A minibinder against a VOC family protein

The starting design was a helical minibinder of 78 residues, lying with its first two helices against the strands and neighbouring loops of a VOC family protein from Actinomycetes.

The target sequence: MTSALHPKLLVSDADAAIDFYAKTLGATPTIRVADDHGVVNHAELTLGTAVLALAQSVEEWGWHDPASLGGSPVLVTANVSDPDATADRMVQLGGELVIPVEDRPYGKRQGRVRDPFGHLWVISGDLREGAAHPS

The starting binder: GFDPDDPEDRRKARALQRRLIAGIGRHLRENPVTDAVLARLRDFMHEMAGEFPAMNVAEIDRSLDVLFAEHDARQAAQ

The predicted pose of the binder on its target:
Amino acid sequence: MTSALHPKLLVSDADAAIDFYAKTLGATPTIRVADDHGVVNHAELTLGTAVLALAQSVEEWGWHDPASLGGSPVLVTANVSDPDATADRMVQLGGELVIPVEDRPYGKRQGRVRDPFGHLWVISGDLREGAAHPS
Amino acid sequence: GFDPDDPEDRRKARALQRRLIAGIGRHLRENPVTDAVLARLRDFMHEMAGEFPAMNVAEIDRSLDVLFAEHDARQAAQ
């Protein structure tokens, strides 16, 4: 058995989040478990071999979204093929660029985006074509 | 709300269990899925049973067995 993690992000509007992550990360929605009032208690998308889970916040259960907390205690790294395009799509769809996407001295091209639900993303990919690799 | 010895918490947990199973059923009727996704749905319900200990794991598994068999039958008929 290989160790693995899959985060479950809490959001105020899970259907909007499913659509946002599908469009921005290219993640494939796979599971949507909602009650008869439309509250999504569990949803999943896949991105490569990774699972991204999410659900609508439920105060009674201690499940709070970042807006209710005044911020997010978590940074999630998304390793993507085109960090510029990914960050641009996130901003176009309502996210906020926190740190510009740039080639970093440690050999990655990275930026940081806050999504419309308040979750913080490190958008990470390979250096631009032709960039020197650090040694 | 997580005390399995509190009758109200127990009642809420069992009601939640039924609603989640119904939601899984709706998802499977609308979406053909892979065996990997079926396994994820079972894991999800087991995780919920861990969060809400008054949930009945044996009943969950029986309910899922029925839903998964129905899903497989629908897929085989296509």

Along helix 1, the binder's R19, L20 and I24 rested on the target's D35, N41 and V33, while R26 and H27 hydrogen-bonded to the target's backbone. From helix 2, V37 and L41 met the target's I31, R40 formed a salt bridge with its E44, and F44 covered its V33 and H42. The binder's F2, L16, M48 and F52 gathered around the target's W61.

Every structure and outcome here came from computational prediction, and nothing was measured in an assay. Each step mutated the running best and was compared with it.

Step 1. R19Q and L20F changed helix 1 residues that lay against the target's D35 and N41, respectively. Set against the starting design, the variant's predicted binding was superior, and it became the running best. Q19 stayed on D35, while F20 kept N41 and also reached the target's W61, which the binder's M48 left. The binder's R26 gained a salt bridge to the target's D36. The larger ring may have filled the space better, though neither mutation was tested alone.

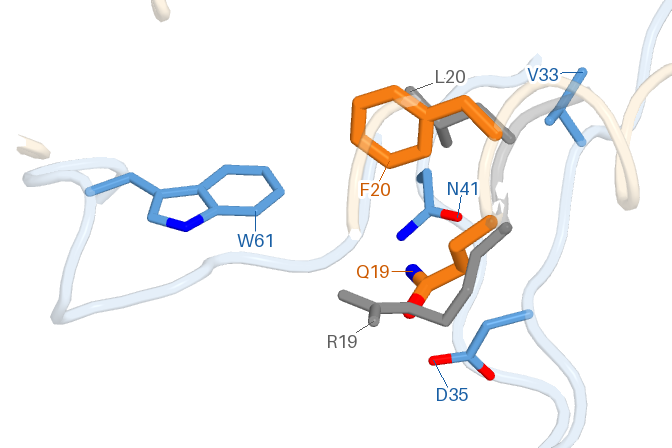
L20F and R19Q near the target's V33, D35, N41 and W61, with old side chains gray, new ones orange and target residues blue. In every panel, a dashed line is a polar contact in that particular model; the text counts only contacts that most of the models share.

Step 2. H27Y replaced a histidine that touched the target's I31 and R32 and hydrogen-bonded to the backbone of T30 and R32; L41V shortened a leucine on I31. Adding the pair was expected to make binding much weaker. Y27 kept the bond to T30 but lost that to R32, and V41 still reached I31. The lost bond or thinner packing could have been responsible.

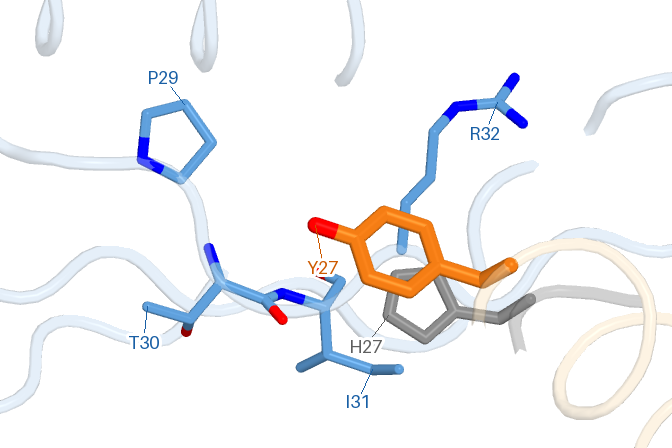
H27Y beside the target's P29, T30, I31 and R32.

Step 3. F2L altered a loop residue that, in the running best, only grazed the target's E60. The binder with F2L came out as a comparable predicted hit and was not kept. L2 made no lasting contact, suggesting that the ring had contributed little.

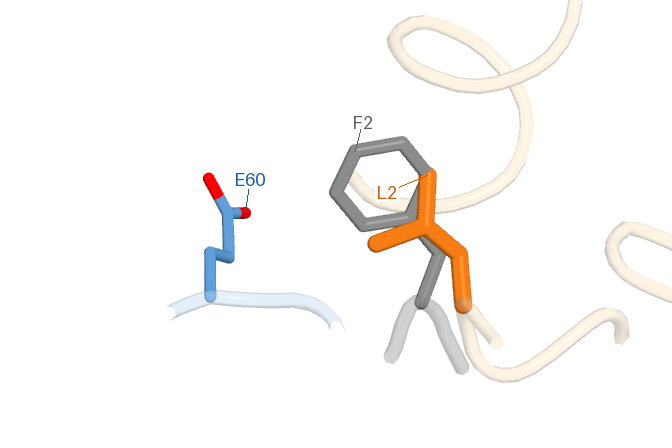
F2L near the target's E60.

Step 4. R40Q removed the salt bridge to the target's E44, and F44W enlarged a ring resting on the target's H42. Introducing both lowered the predicted affinity. The binder's W44 spread across V33, N41 and H42, but Q40 only brushed its neighbours. Losing the charge pair plausibly outweighed the broader packing.

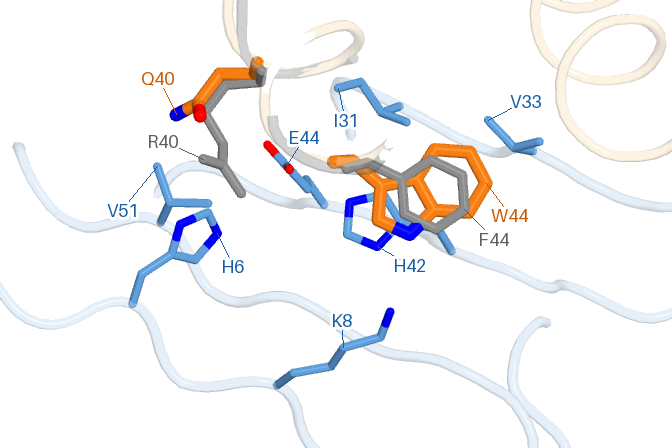
F44W and R40Q among the target's K8, I31, V33, H42 and E44.

Step 5. F20R put a charge in place of the ring on the target's N41 and W61, and V37I enlarged a side chain on its I31. This variant, by prediction, might well bind less tightly than the running best. R20 hydrogen-bonded to N41 but lost W61, while I37 added the target's T30. Elsewhere, the binder's R40 and M48 lost packing against E44 and W63. A polar bond was perhaps a poor trade for aromatic surface.

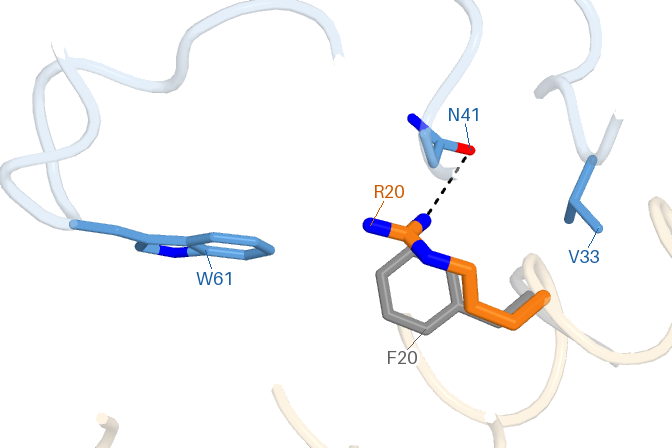
F20R beside the target's V33, N41 and W61.

Step 6. F20Y, H27N, F44M and F52Q changed rings touching, in turn, the target's N41 and W61, the T30 to R32 stretch, H42, and W61 again. The variant's computed binding was far inferior to that of the running best. It could not be placed reliably on the target, so there were no contacts to explain the loss. Removing so much ring surface at once was a possible cause.

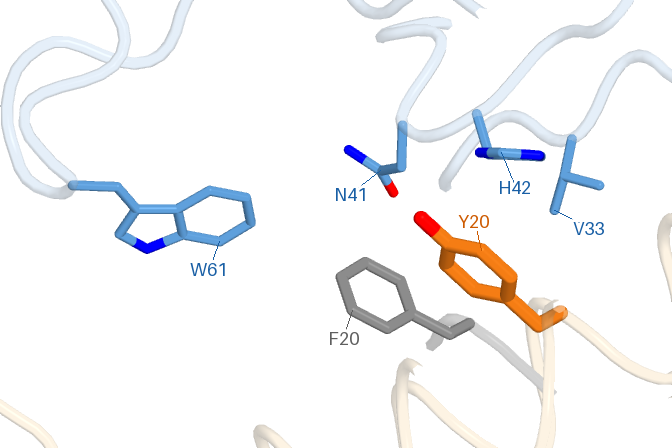
F20Y with the target's V33, N41, H42 and W61.

Step 7. F20H made the ring on the target's N41 and W61 smaller and more polar, and V37K put a charge where valine had met its I31. Together they were predicted to make binding much weaker. No dependable arrangement of the complex emerged. Both mutations brought polar groups to hydrophobic contacts, which may have been costly.

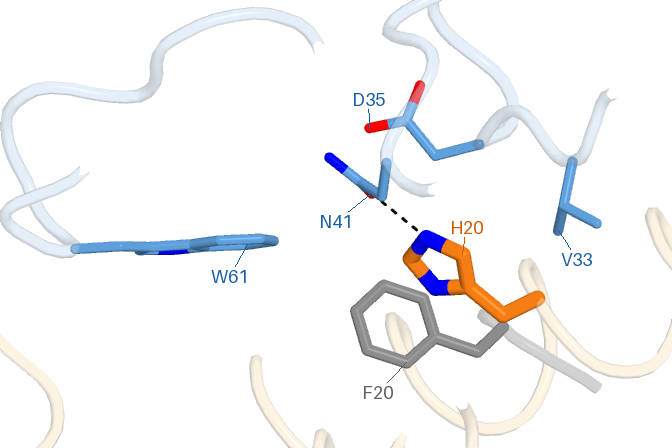
F20H with the target's V33, D35, N41 and W61.

Step 8. F44W, now alone, enlarged the helix 2 ring on the target's H42. This binder was a stronger predicted hit and became the running best. W44 covered the target's V33, N41 and H42 and hydrogen-bonded to H42, while the binder's K12 gained a salt bridge to the target's E60. The indole, offering a broad face and a hydrogen-bond donor, apparently suited this partly polar patch. That also pointed to R40Q as the liability in step 4.

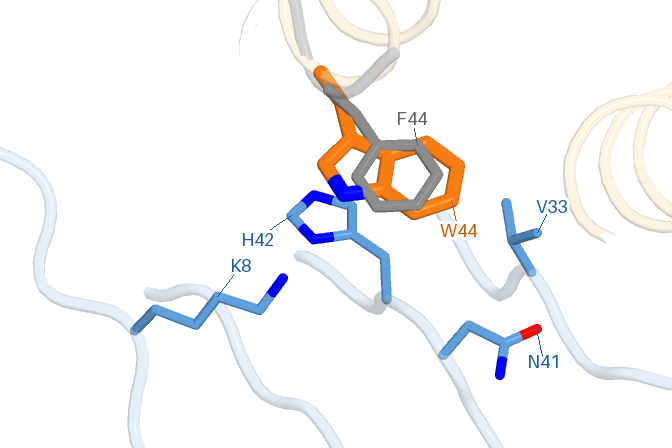
F44W beside the target's K8, V33, N41 and H42.

Step 9. D5N and P32V changed binder loop residues that had no persistent contact with the target. Introducing them left the predicted affinity about where it was, and they were not carried forward. Neither new residue engaged the target, which probably explained the indifference.

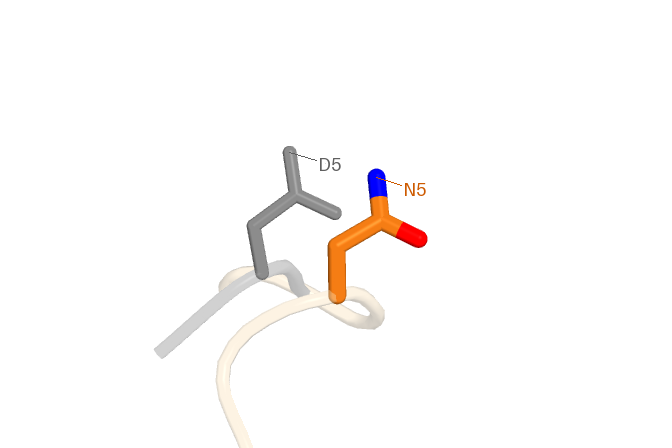
D5N, with no target residue close enough to be drawn.

Step 10. P32V revisited the same non-contacting proline, between the binder's first two helices. Taken alone, the variant was expected to bind about as tightly as the running best, which stayed in place. V32 remained clear of the target. The binder's F20 slipped off the target's W61 at no evident cost, so that contact may have been dispensable.

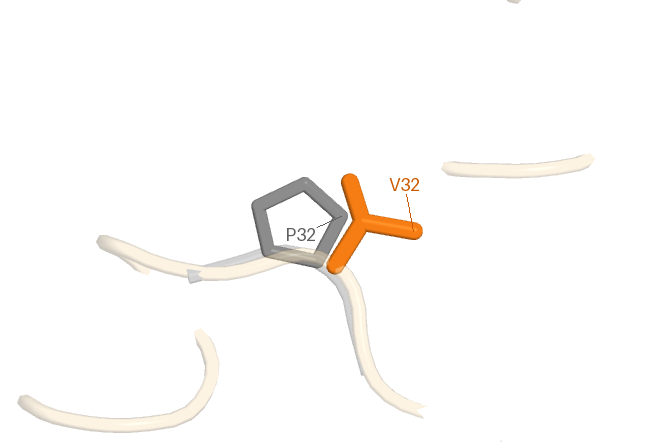
P32V, with no target residue near enough to show.

Step 11. L16W enlarged a leucine on the target's W61, and R40Y replaced the arginine paired with its E44. Against the running best, modelled binding was far inferior. The variant found no trustworthy position on the target. Tyrosine could not supply the salt bridge, and tryptophan may have crowded W61, but the two effects could not be separated.

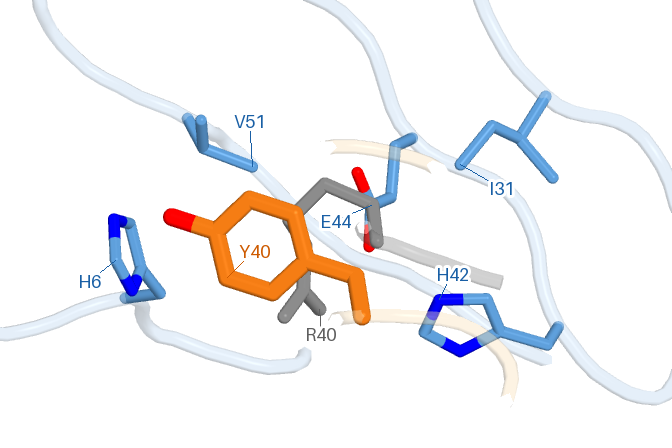
R40Y with the target's H6, I31, H42, E44 and V51.

Step 12. F2W and Q19N changed residues then touching the target's W61 and D35; G23S and E47L changed ones that skimmed its V33 and A34, and its H6. Adding all four was expected to weaken binding greatly. W2 hydrogen-bonded to the target's E60 and S23 to the backbone of A34, but N19 left D35 and L47 held nothing. The binder's R26 and H27 lost their backbone bonds to A34 and R32. A side chain at the close-lying position 23 may have displaced helix 1.

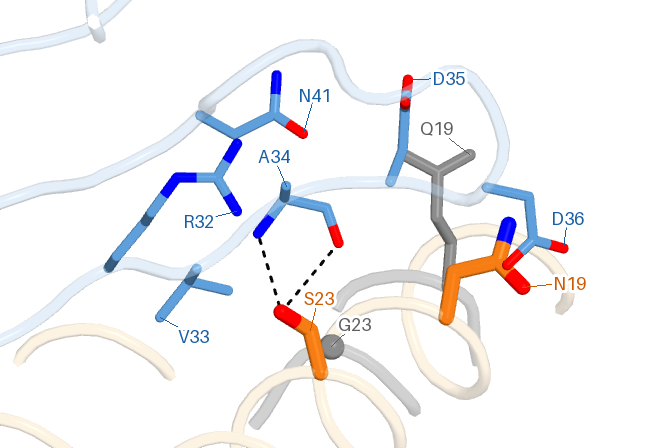
G23S and Q19N along the target's R32, V33, A34, D35, D36 and N41.

Step 13. H27F replaced the histidine bonded to the target's T30 and R32 backbone, and E51I a glutamate at the edge of its W63; A58P and S63D lay in helix 3, off the interface. The binder with these four was a stronger predicted hit and became the running best. F27 lay against the target's I31 and R32 without those bonds, and I51 settled onto W63, although the K12 salt bridge disappeared. Hydrophobic packing plausibly paid for the losses, but no single mutation could be credited. The lost backbone bond now looked a less likely explanation for step 2.

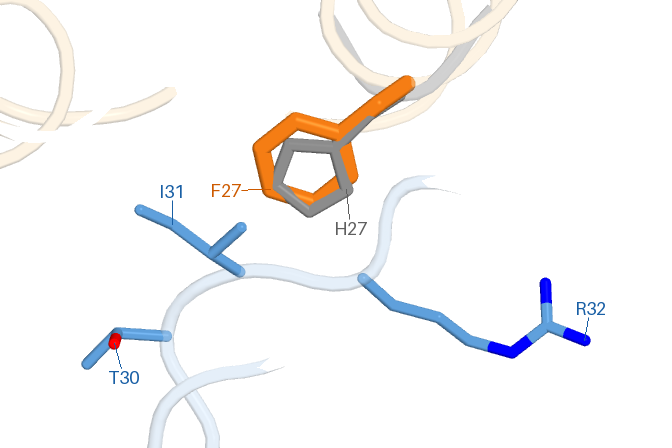
H27F beside the target's T30, I31 and R32.

Step 14. L16F and F52M changed residues on the target's W61, M48I one on its W63, and R26Q the arginine holding its A34 backbone and D36. Introducing them lowered the computed affinity. M52 stayed on W61 and I48 moved onto it, but F16 only grazed E60 and Q26 lost its hold altogether. The missing polar contacts and rearranged packing could both have mattered.

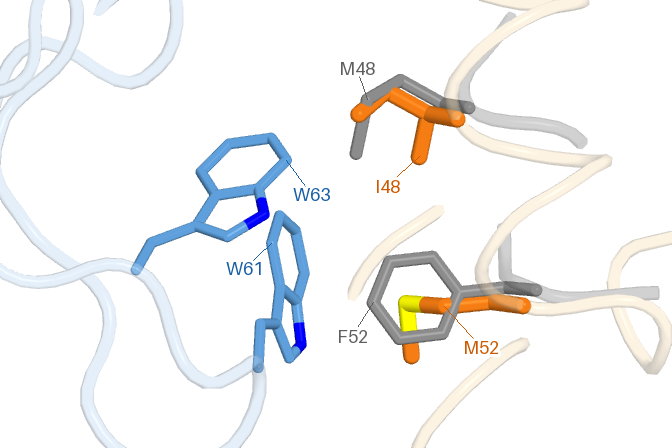
M48I and F52M near the target's W61 and W63.

Step 15. F20I and F27I removed rings from the target's N41 and from its I31 and R32, while R26H and R40E replaced the arginines paired with its D36 and E44. This variant was predicted to bind far less tightly than the running best. Its placement was too uncertain to read contacts from. Setting the binder's E40 opposite the target's E44 would invite repulsion, one of several possible causes.

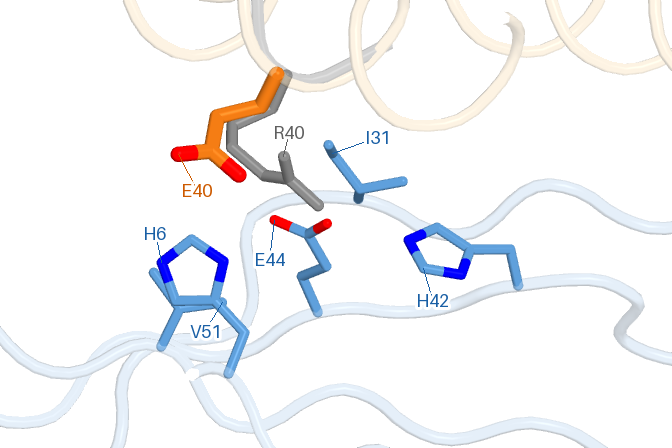
R40E, with the variant laid onto the earlier design's pose, near the target's H6, I31, H42, E44 and V51.

Step 16. F20L restored the original leucine at the position facing the target's N41, and R40F replaced the partner of its E44. Predicted binding was far inferior to that of the running best, and no convincing complex was obtained. Leucine had been tolerated at the start, so suspicion fell mainly on exchanging a salt bridge for a nonpolar ring beside a carboxylate.

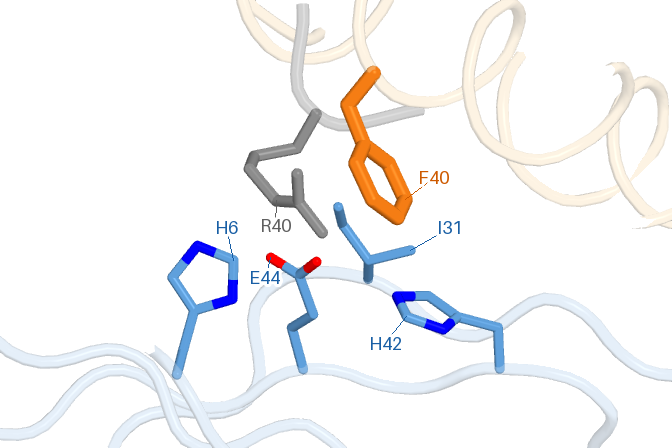
R40F with the target's H6, I31, H42 and E44.

Step 17. I24K changed the helix 1 isoleucine resting on the target's V33. Adding this one mutation was expected to make binding much weaker. K24 still reached V33, but the binder's I51 lost the target's W63. The likely cost was placing a charge against a hydrophobic side chain, where it would be poorly hydrated.

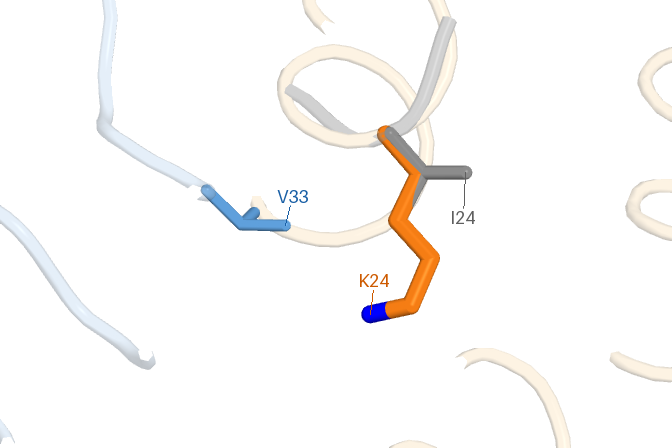
I24K against the target's V33.

Step 18. W44F shrank the ring spanning the target's V33, N41 and H42, and H71Y changed a non-contacting residue in helix 3. The binder with both was a weaker predicted hit. F44 retained only H42, without the hydrogen bond, and Y71 stayed off the target. This mirrored step 8 and supported the case for the indole.

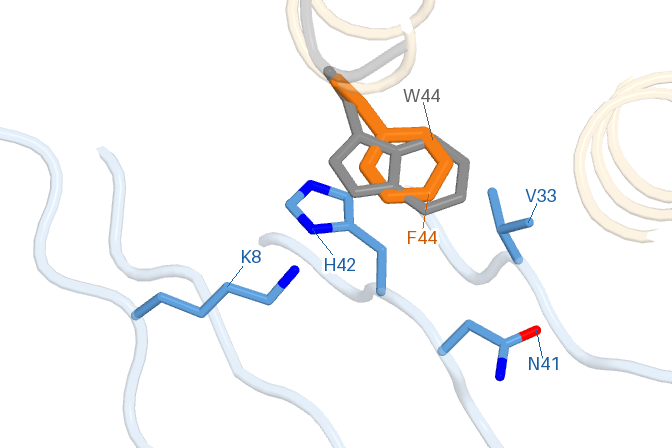
W44F beside the target's K8, V33, N41 and H42.

Step 19. I24M and L41V changed hydrophobic residues on the target's V33 and I31, respectively. Introducing them lowered the predicted affinity. M24 kept V33, but V41 scarcely reached I31. Valine, also present in step 2, was perhaps too short, although the more flexible methionine may have contributed.

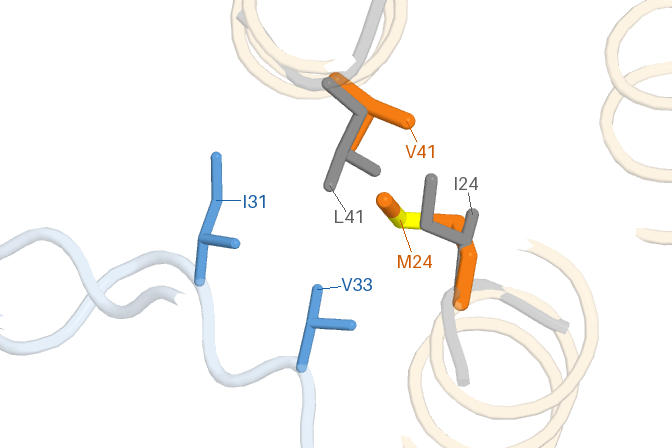
L41V and I24M near the target's I31 and V33.

The overall best was the design from step 13, carrying R19Q, L20F, H27F, F44W, E51I, A58P and S63D. Its interface was modelled with confidence, and it was predicted to bind far better than the start.

Its sequence: GFDPDDPEDRRKARALQRQFIAGIGRFLRENPVTDAVLARLRDWMHEMAGIFPAMNVPEIDRDLDVLFAEHDARQAAQ

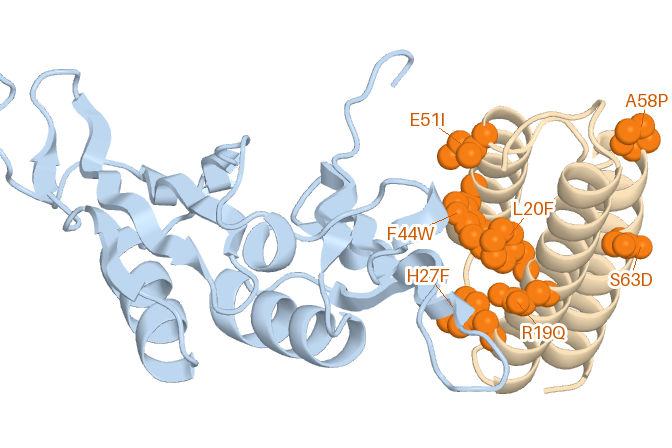
The final complex, with the target pale blue, the binder pale orange and side chains that differ from the start as orange spheres.

So what did this target want? The predictions favored hydrophobic cover over its I31 and V33, supplied by the binder's I24, F27, V37 and L41, with F20 against N41. They favored tryptophan at binder position 44, the clearest single gain, spanning V33, N41 and H42. Beside that core, they favored arginine at binder position 40 for the target's E44 and, less certainly, at 26 for its D36 and A34 backbone. The target's W61 and W63 were met by the binder's nonpolar L16, M48, I51 and F52, although most of these preferences rested on combined mutations.

Binder positions 2, 5 and 32 tolerated the changes tried. The predictions argued most directly against lysine at 24 and against giving up R40, whose every replacement appeared in a poorer variant. More tentatively, they disfavored polar side chains at 20, a charge at 37, a shorter side chain at 41 and added bulk at 16 or 23.